Engineer: The target is the bacterial DNA mismatch endonuclease Vsr: MPAPAKLLAPPASNEAVRKSMKGNKRSNTKPELLVRERLRAAGLTGYRLQWKVPGHPDVAWPGKRVALFVNGCFWHRCPHCKPSMPKSNVEYWVVKFERNVERDERSRAALEELGWTVHVIWECQLKKKTIDDTFAALLPALAEELGKELKGI

The starting minibinder is: QLDFSILARAGIRYAAQGEDGFRWFVEPLPRVLRSERFREALRRYIRTGSPREARDARRLLEAAERASQ

Co-folded model of the target and the binder:
């Protein structure tokens, strides 16, 4: 896998590398790498990736039943940034998006029934202007849930 | 074929997000709004949904009825 998200596959000249990374749909997207970098910097390690519980959360601490989903705003229909609708085949895309949203809701409910605490980070919350605020709120909550001390505090 | 039960649920979700969500659903979907099956799906939500869902479904139904003129 490439280094941190800043070093994500260069433009089209590395198509084979980008294709290989995209072909592994279960790991290492740019948002996932940004999140893991911040978790490691804060000392919140020991997580598992794509854990086999409802929704296959991107990051999980199964021993503490804490799950973290890293959602693309377009595909999961972020309620905060309200991503645009595709301009063609709109009826098809609305159905496809709604099925994704319904599946996400079912997965969260199933995890909560199993006693899991569920966090969701949206792609728009990981932009340069938002990422520091996102982790300032998220890291203390995770640290408490995990019984861990944040690094540098 | 379109699944109008899913489209009705989607419309209600977008309407619940406020005026921007309502417009984002209705503006690009005139064929859905003109479908009697879509209107039937909305009427089911009016009868069986929560008060909030029924309110949003009524608002969508009004838009769908106008589109069917």

Analyst: All structures and binding outcomes here are computed predictions, not measurements.

Engineer: Do the binder changes R to H at position 9 and V to A at position 32 leave binding intact?

Analyst: No, they are predicted to impair it, so the starting design remains the parent sequence. Binder R9 forms salt bridges with target E98 and E102, and binder V32 rests against target E91. The variant cannot be placed reliably. Histidine is shorter than arginine and mostly neutral, and alanine offers less surface than valine, so either change could be responsible.

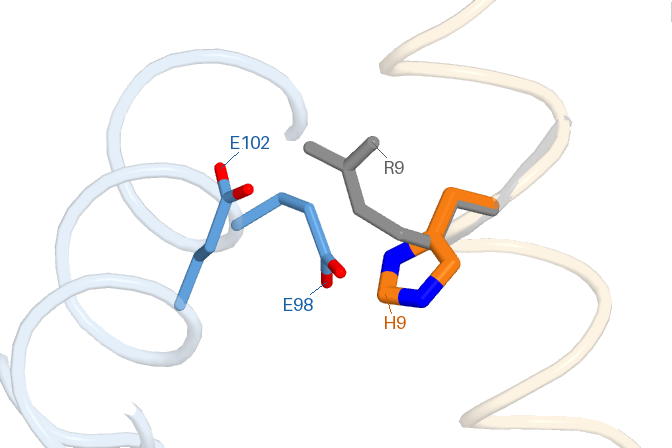
R to H at position 9 near target E98 and E102, overlaid on the earlier pose, with the old side chain gray, the new one orange and target residues blue. The close-ups each come from a single predicted structure, whose polar contacts are dashed; some don't hold up in repeat predictions, and the text doesn't count them.

Engineer: How do Q to D at position 1 and P to S at position 28 compare with the parent sequence?

Analyst: They probably outperform it by a wide margin, and both are carried forward. Position 1 has no lasting target contact either way. Binder P28 lies against target V90, which serine only grazes. Meanwhile binder W24 gains contact with V90, and binder F25 leaves target V94. Removing the proline may let the second helix present its tryptophan to this hydrophobic patch, but neither change is tested alone.

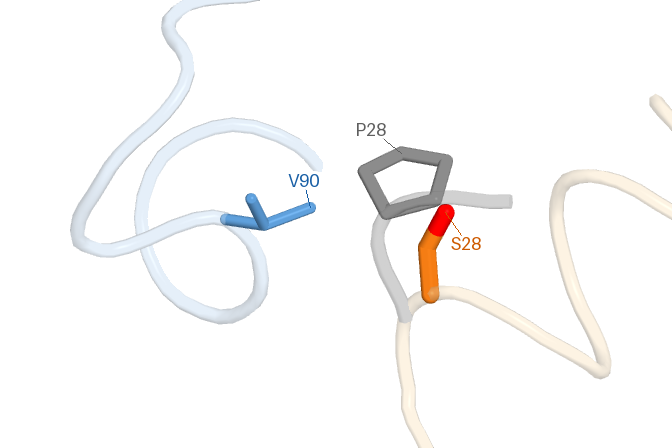
P to S at position 28, beside target V90.

Engineer: Are Y to F at position 14 and L to K at position 29 tolerated without loss of affinity?

Analyst: No, predicted affinity falls sharply. Binder Y14 only brushes target M85, whereas L29, in a binder loop, covers target V90 and E91. No dependable binding arrangement emerges for the variant. Lysine might seem a good partner for E91, but putting a charge against V90 is plausibly costly. The lost tyrosine hydroxyl could also matter.

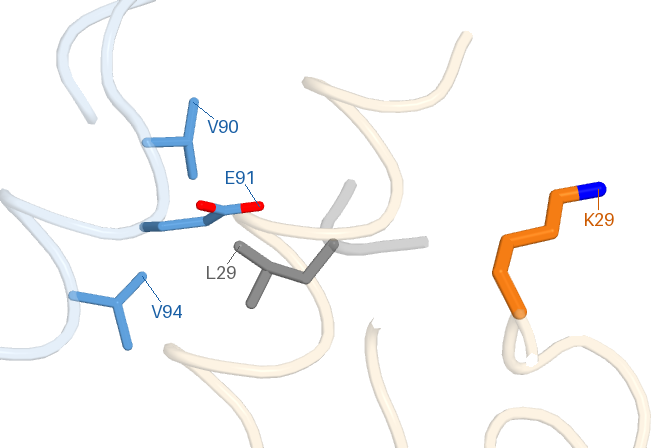
L to K at position 29, overlaid on the earlier pose, with target V90, E91 and V94.

Engineer: I only have budget for variants that improve binding. Do L to K at position 2 and L to I at position 29 qualify?

Analyst: They don't; predicted binding goes down. Binder L2 leans on target E91, and lysine keeps no stable contact despite its complementary charge. Isoleucine at 29 still meets target V90 and E91. The lost leucine contact is the visible difference, though isoleucine's branching may also fit less well.

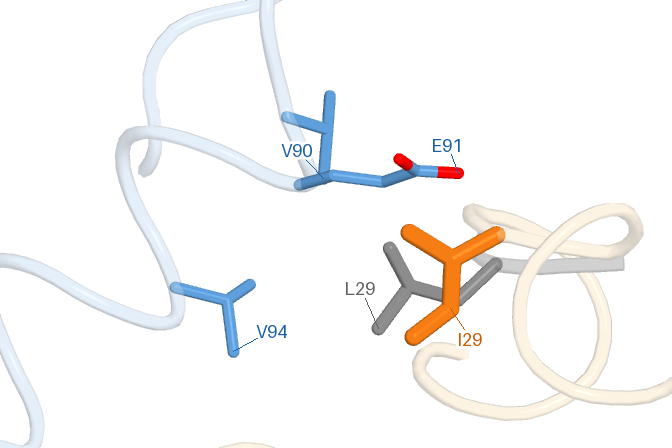
L to I at position 29, with target V90, E91 and V94.

Engineer: Do A to P at position 10 and R to E at position 31 render the binder less effective?

Analyst: Yes, much less effective in the prediction, with no trustworthy placement. A10 sits in the binder's first helix against target E98, and proline there probably disrupts the helical hydrogen bonds. In the parent sequence, R31 forms a salt bridge with target E91, an attraction that glutamate would turn into repulsion.

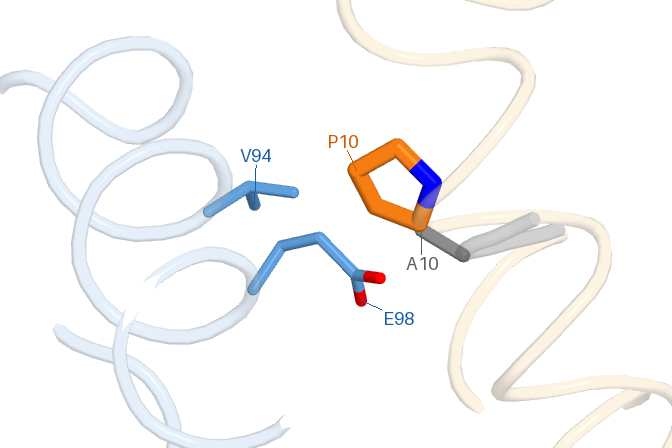
A to P at position 10, with target V94 and E98.

Engineer: Is the variant with A to P at position 63 and S to A at position 68 going to bind worse?

Analyst: No, it is expected to bind about equally, and the parent sequence stays. Both positions lie in the binder's fifth helix, without steady target contact before or after. That remoteness may be why a proline is tolerated here.

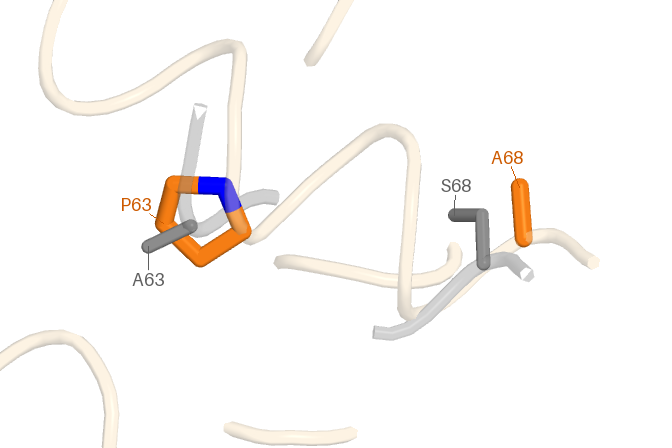
A to P at position 63 and S to A at position 68, with no target residue near enough to draw.

Engineer: Does binding survive R to E at position 13 and R to N at position 31?

Analyst: No, predicted binding is badly impaired, and the binder's position becomes uncertain. Binder R13 pairs with target E98 and E105 and lies across V101. Glutamate would put a negative charge beside those two acids, while neutral asparagine cannot keep binder R31's salt bridge to target E91. Both changes probably spoil the match to this acidic surface.

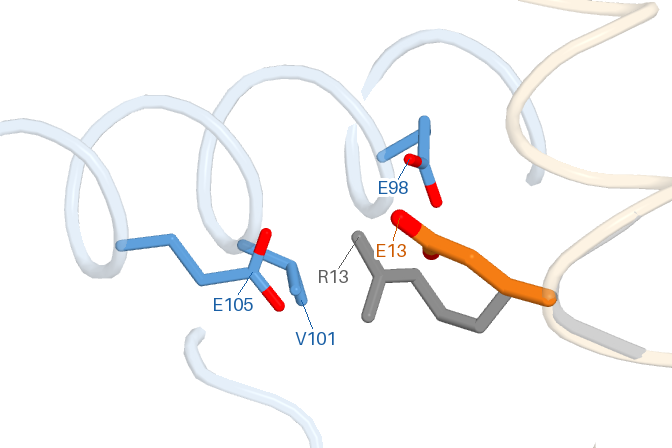
R to E at position 13, overlaid on the earlier pose, with target E98, V101 and E105.

Engineer: How does R to H at position 9 fare alongside V to Y at position 32?

Analyst: The pair probably underperforms the parent sequence by a lot. Histidine hydrogen-bonds to target E98 and E102 but gives up arginine's salt bridge to E98. Tyrosine keeps valine's contact with target E91 and also reaches target P4. The binder shifts, separating its L2, D3 and L7 from target E91, R99 and V95 respectively. The bulky ring may force that shift, and the new contacts apparently do not compensate.

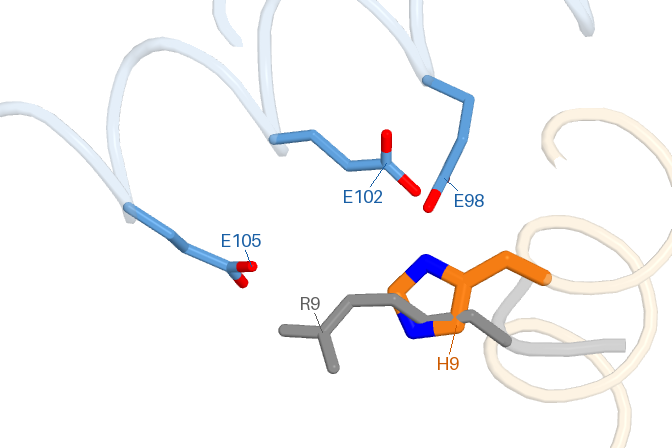
R to H at position 9, with target E98, E102 and E105.

Engineer: Are I to V at position 6 and E to Q at position 53 tolerated?

Analyst: Yes, and predicted affinity even improves, so both join the parent sequence. Valine nestles against target V95, E98 and R99, just as isoleucine does. Position 53, in the binder's fifth helix, has no regular target contact in either form. The contacts do not explain the gain; a slightly smaller side chain or one less negative charge might help.

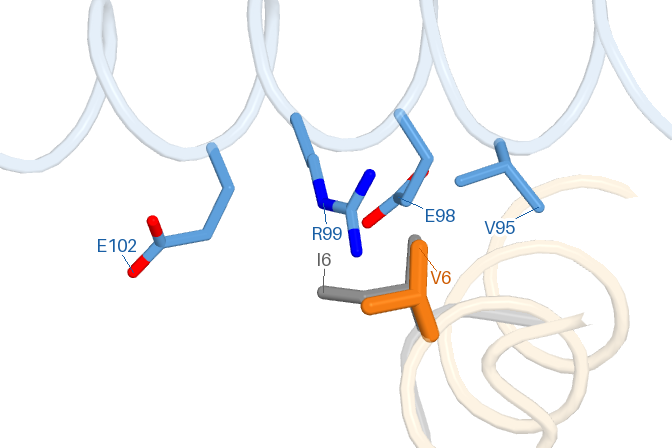
I to V at position 6, with target V95, E98, R99 and E102.

Engineer: Do S to D at position 5 and T to E at position 48 qualify as an improvement?

Analyst: They don't; computed binding is flat, and neither is kept. These sites, in the binder's first and fourth helices, hold no steady contact with either set of side chains. Extra negative charge seems acceptable off the interface.

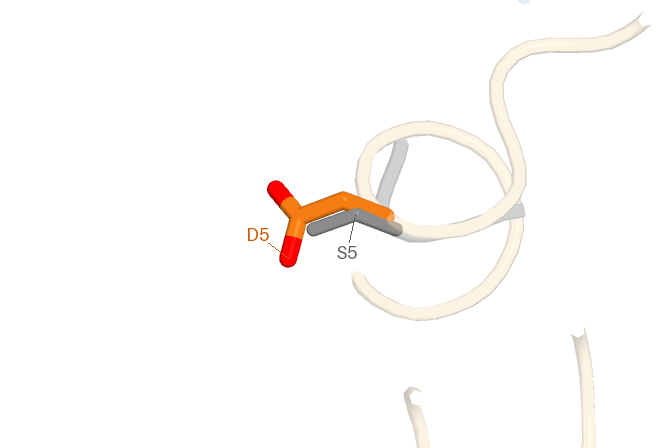
S to D at position 5, with no target residue close enough to show.

Engineer: Do L to V at position 7 and R to Y at position 9 make the binder less effective?

Analyst: Yes, far less effective, by prediction. Binder L7 fits against target V94 and V95, while valine only skims V95. Tyrosine touches target E98 but loses arginine's salt bridge there and its contact with E102. The binder moves, its V6 leaving target R99 and its R13 settling against E98. Lost hydrophobic reach and lost charge probably both contribute.

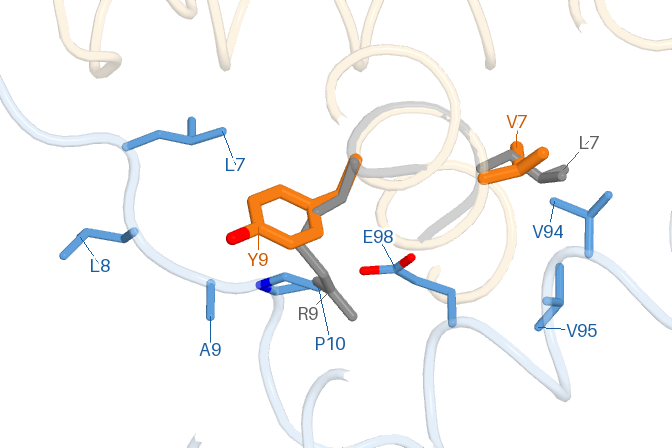
R to Y at position 9 and L to V at position 7, with the old binder overlaid on the new pose and target residues including V94, V95 and E98.

Engineer: Will L to V at position 7 with R to H at position 9 bind worse than the parent sequence?

Analyst: Yes, it is predicted to bind worse. Valine again loses target V94 and hardly reaches V95. Histidine trades the salt bridge for hydrogen bonds to target E98 and E102, while binder L2 and R13 gain packing against target V95 and E98 respectively. Those hydrogen bonds may explain why the setback is smaller than with tyrosine in the previous step.

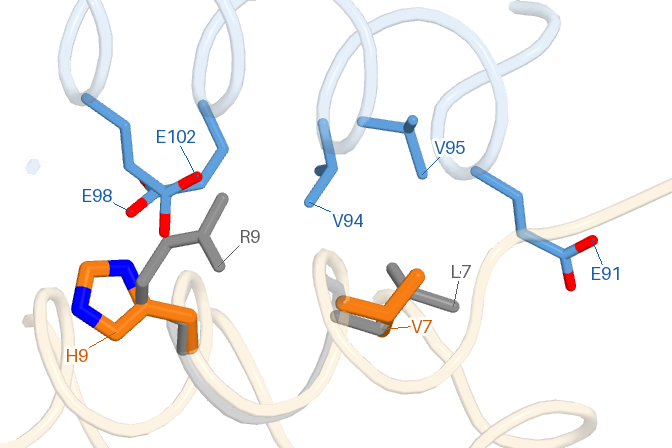
R to H at position 9 and L to V at position 7, with target V94, V95, E98 and E102.

Engineer: Do S to D at position 5 and S to A at position 35 leave binding intact?

Analyst: Yes, predicted binding is essentially untouched, and the parent sequence stays. Neither position engages the target consistently, before or after. Binder L2 loses its contact with target E91, which suggests that this contact is dispensable and may not explain the earlier result with lysine at position 2.

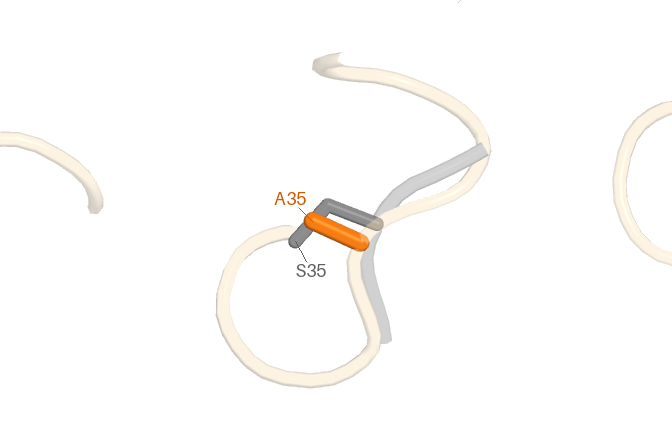
S to A at position 35, with no target residue within drawing range.

Engineer: How do L to N at position 7 and A to H at position 10 measure up?

Analyst: They probably fall far below the parent sequence, and no convincing complex emerges. Polar asparagine is a poor substitute for leucine against target V94 and V95. Histidine, meanwhile, may crowd the spot where alanine sits close to target E98.

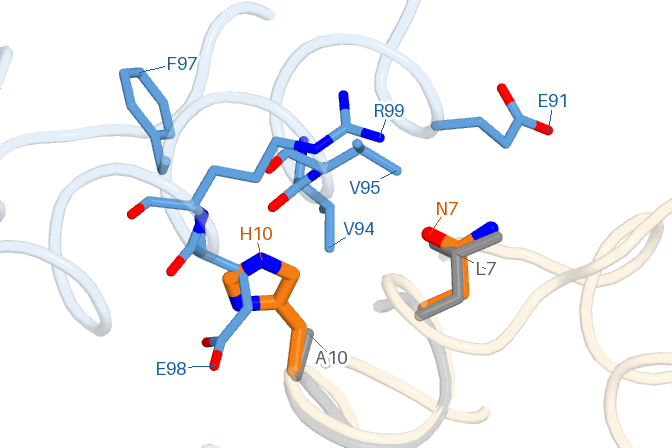
L to N at position 7 and A to H at position 10, overlaid on the earlier pose, with target residues including V94, V95 and E98.

Engineer: Can the binder take R to Y at position 9 and R to F at position 31 without losing affinity?

Analyst: No, much of the predicted affinity is lost, and the variant has no reliable placement. Binder R9 and R31 form salt bridges with target E98 and E91 respectively. Aromatic rings supply bulk without positive charge, which probably suits these glutamates poorly.

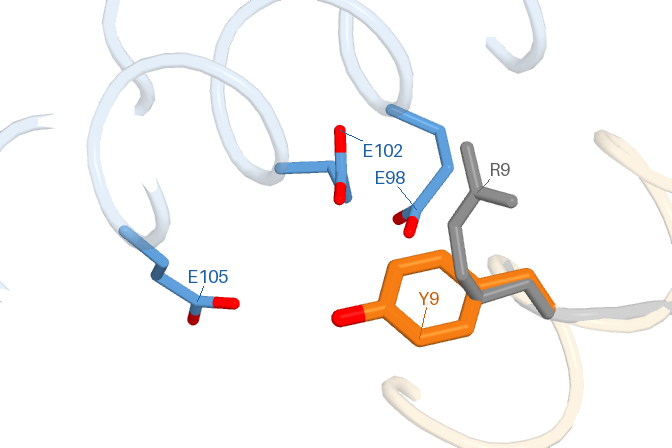
R to Y at position 9, overlaid on the earlier pose, with target E98, E102 and E105.

Engineer: Do A to L at position 10 and R to H at position 31 earn a place in my budget?

Analyst: They don't; modelled binding drops steeply, leaving the bound arrangement unclear. Leucine may be too large for alanine's place against target E98, and histidine is unlikely to maintain arginine's salt bridge with target E91.

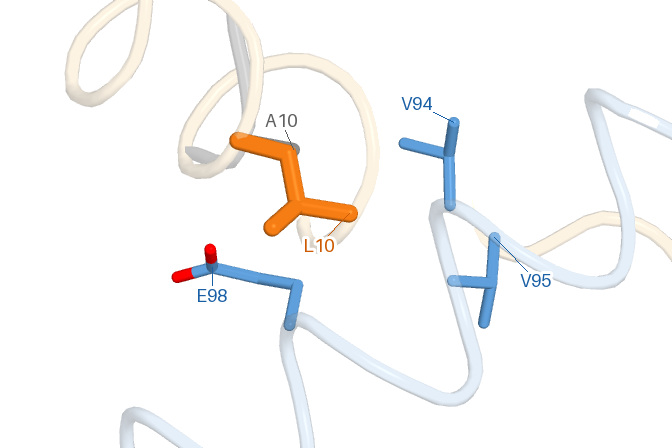
A to L at position 10, overlaid on the earlier pose, with target V94, V95 and E98.

Engineer: Is the binder less effective with A to S at position 10 and R to I at position 31?

Analyst: Yes, it is predicted to be less effective. Serine preserves the contact with target E98, but isoleucine loses the salt bridge to target E91, and the binder shifts. The loss is milder than with proline, histidine or leucine at 10, consistent with a need for a small, helix-compatible residue, although the accompanying changes differ.

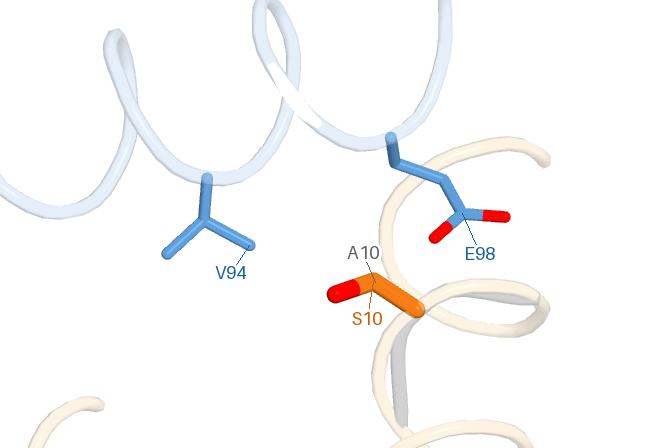
A to S at position 10, with the old binder overlaid on the new pose beside target V94 and E98.

Engineer: Is the variant with R to K at position 9 and L to M at position 29 going to bind worse?

Analyst: Yes, worse, according to the prediction. Lysine forms a salt bridge with target E102 but lets go of E98. Methionine retains leucine's contacts with target V90 and E91 and adds V94. Arginine's broad charged tip may span the glutamates better, or flexible methionine may cost more to hold in place.

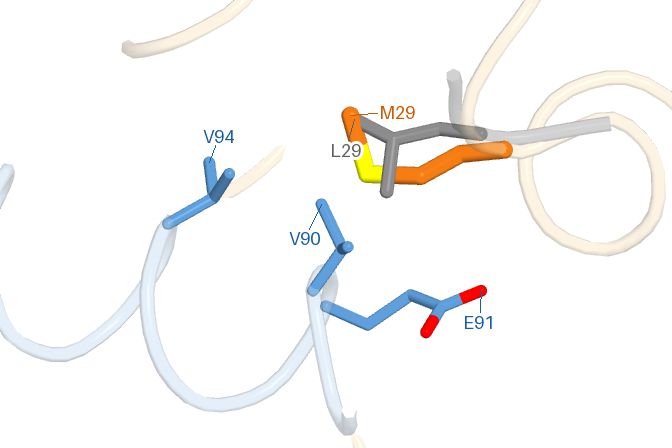
L to M at position 29, with target V90, E91 and V94.

Engineer: Which design comes out best overall?

Analyst: The one carrying Q to D at position 1, I to V at position 6, P to S at position 28 and E to Q at position 53. It is predicted to bind far better than the start, with a confidently modelled interface: DLDFSVLARAGIRYAAQGEDGFRWFVESLPRVLRSERFREALRRYIRTGSPRQARDARRLLEAAERASQ

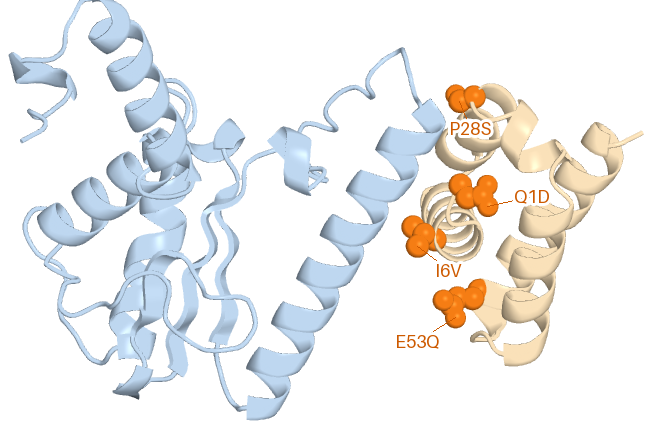
The final complex, with the target pale blue, the binder pale orange and side chains that differ from the start as orange spheres.

Engineer: What does this target want from a binder?

Analyst: The predictions favor arginines for its glutamates and hydrophobic side chains for its valines. Binder R9 pairs with target E98, R13 with E98 and E105, and R31 with E91, while binder D3 pairs with target R99. Among the nonpolar contacts, binder V6 meets target V95, L7 covers V94 and V95, W24 lies against M85, V90 and V94, and L29 against V90 and E91. Compact binder residues A10 and V32 fit against target E98 and E91.

Because the changes come in pairs, single-position preferences are inferences. The predictions favor keeping those arginines, even over lysine at 9, and avoiding shorter or polar residues at 7, bulk or proline at 10, and charge at 29. Positions away from the interface appear much more forgiving.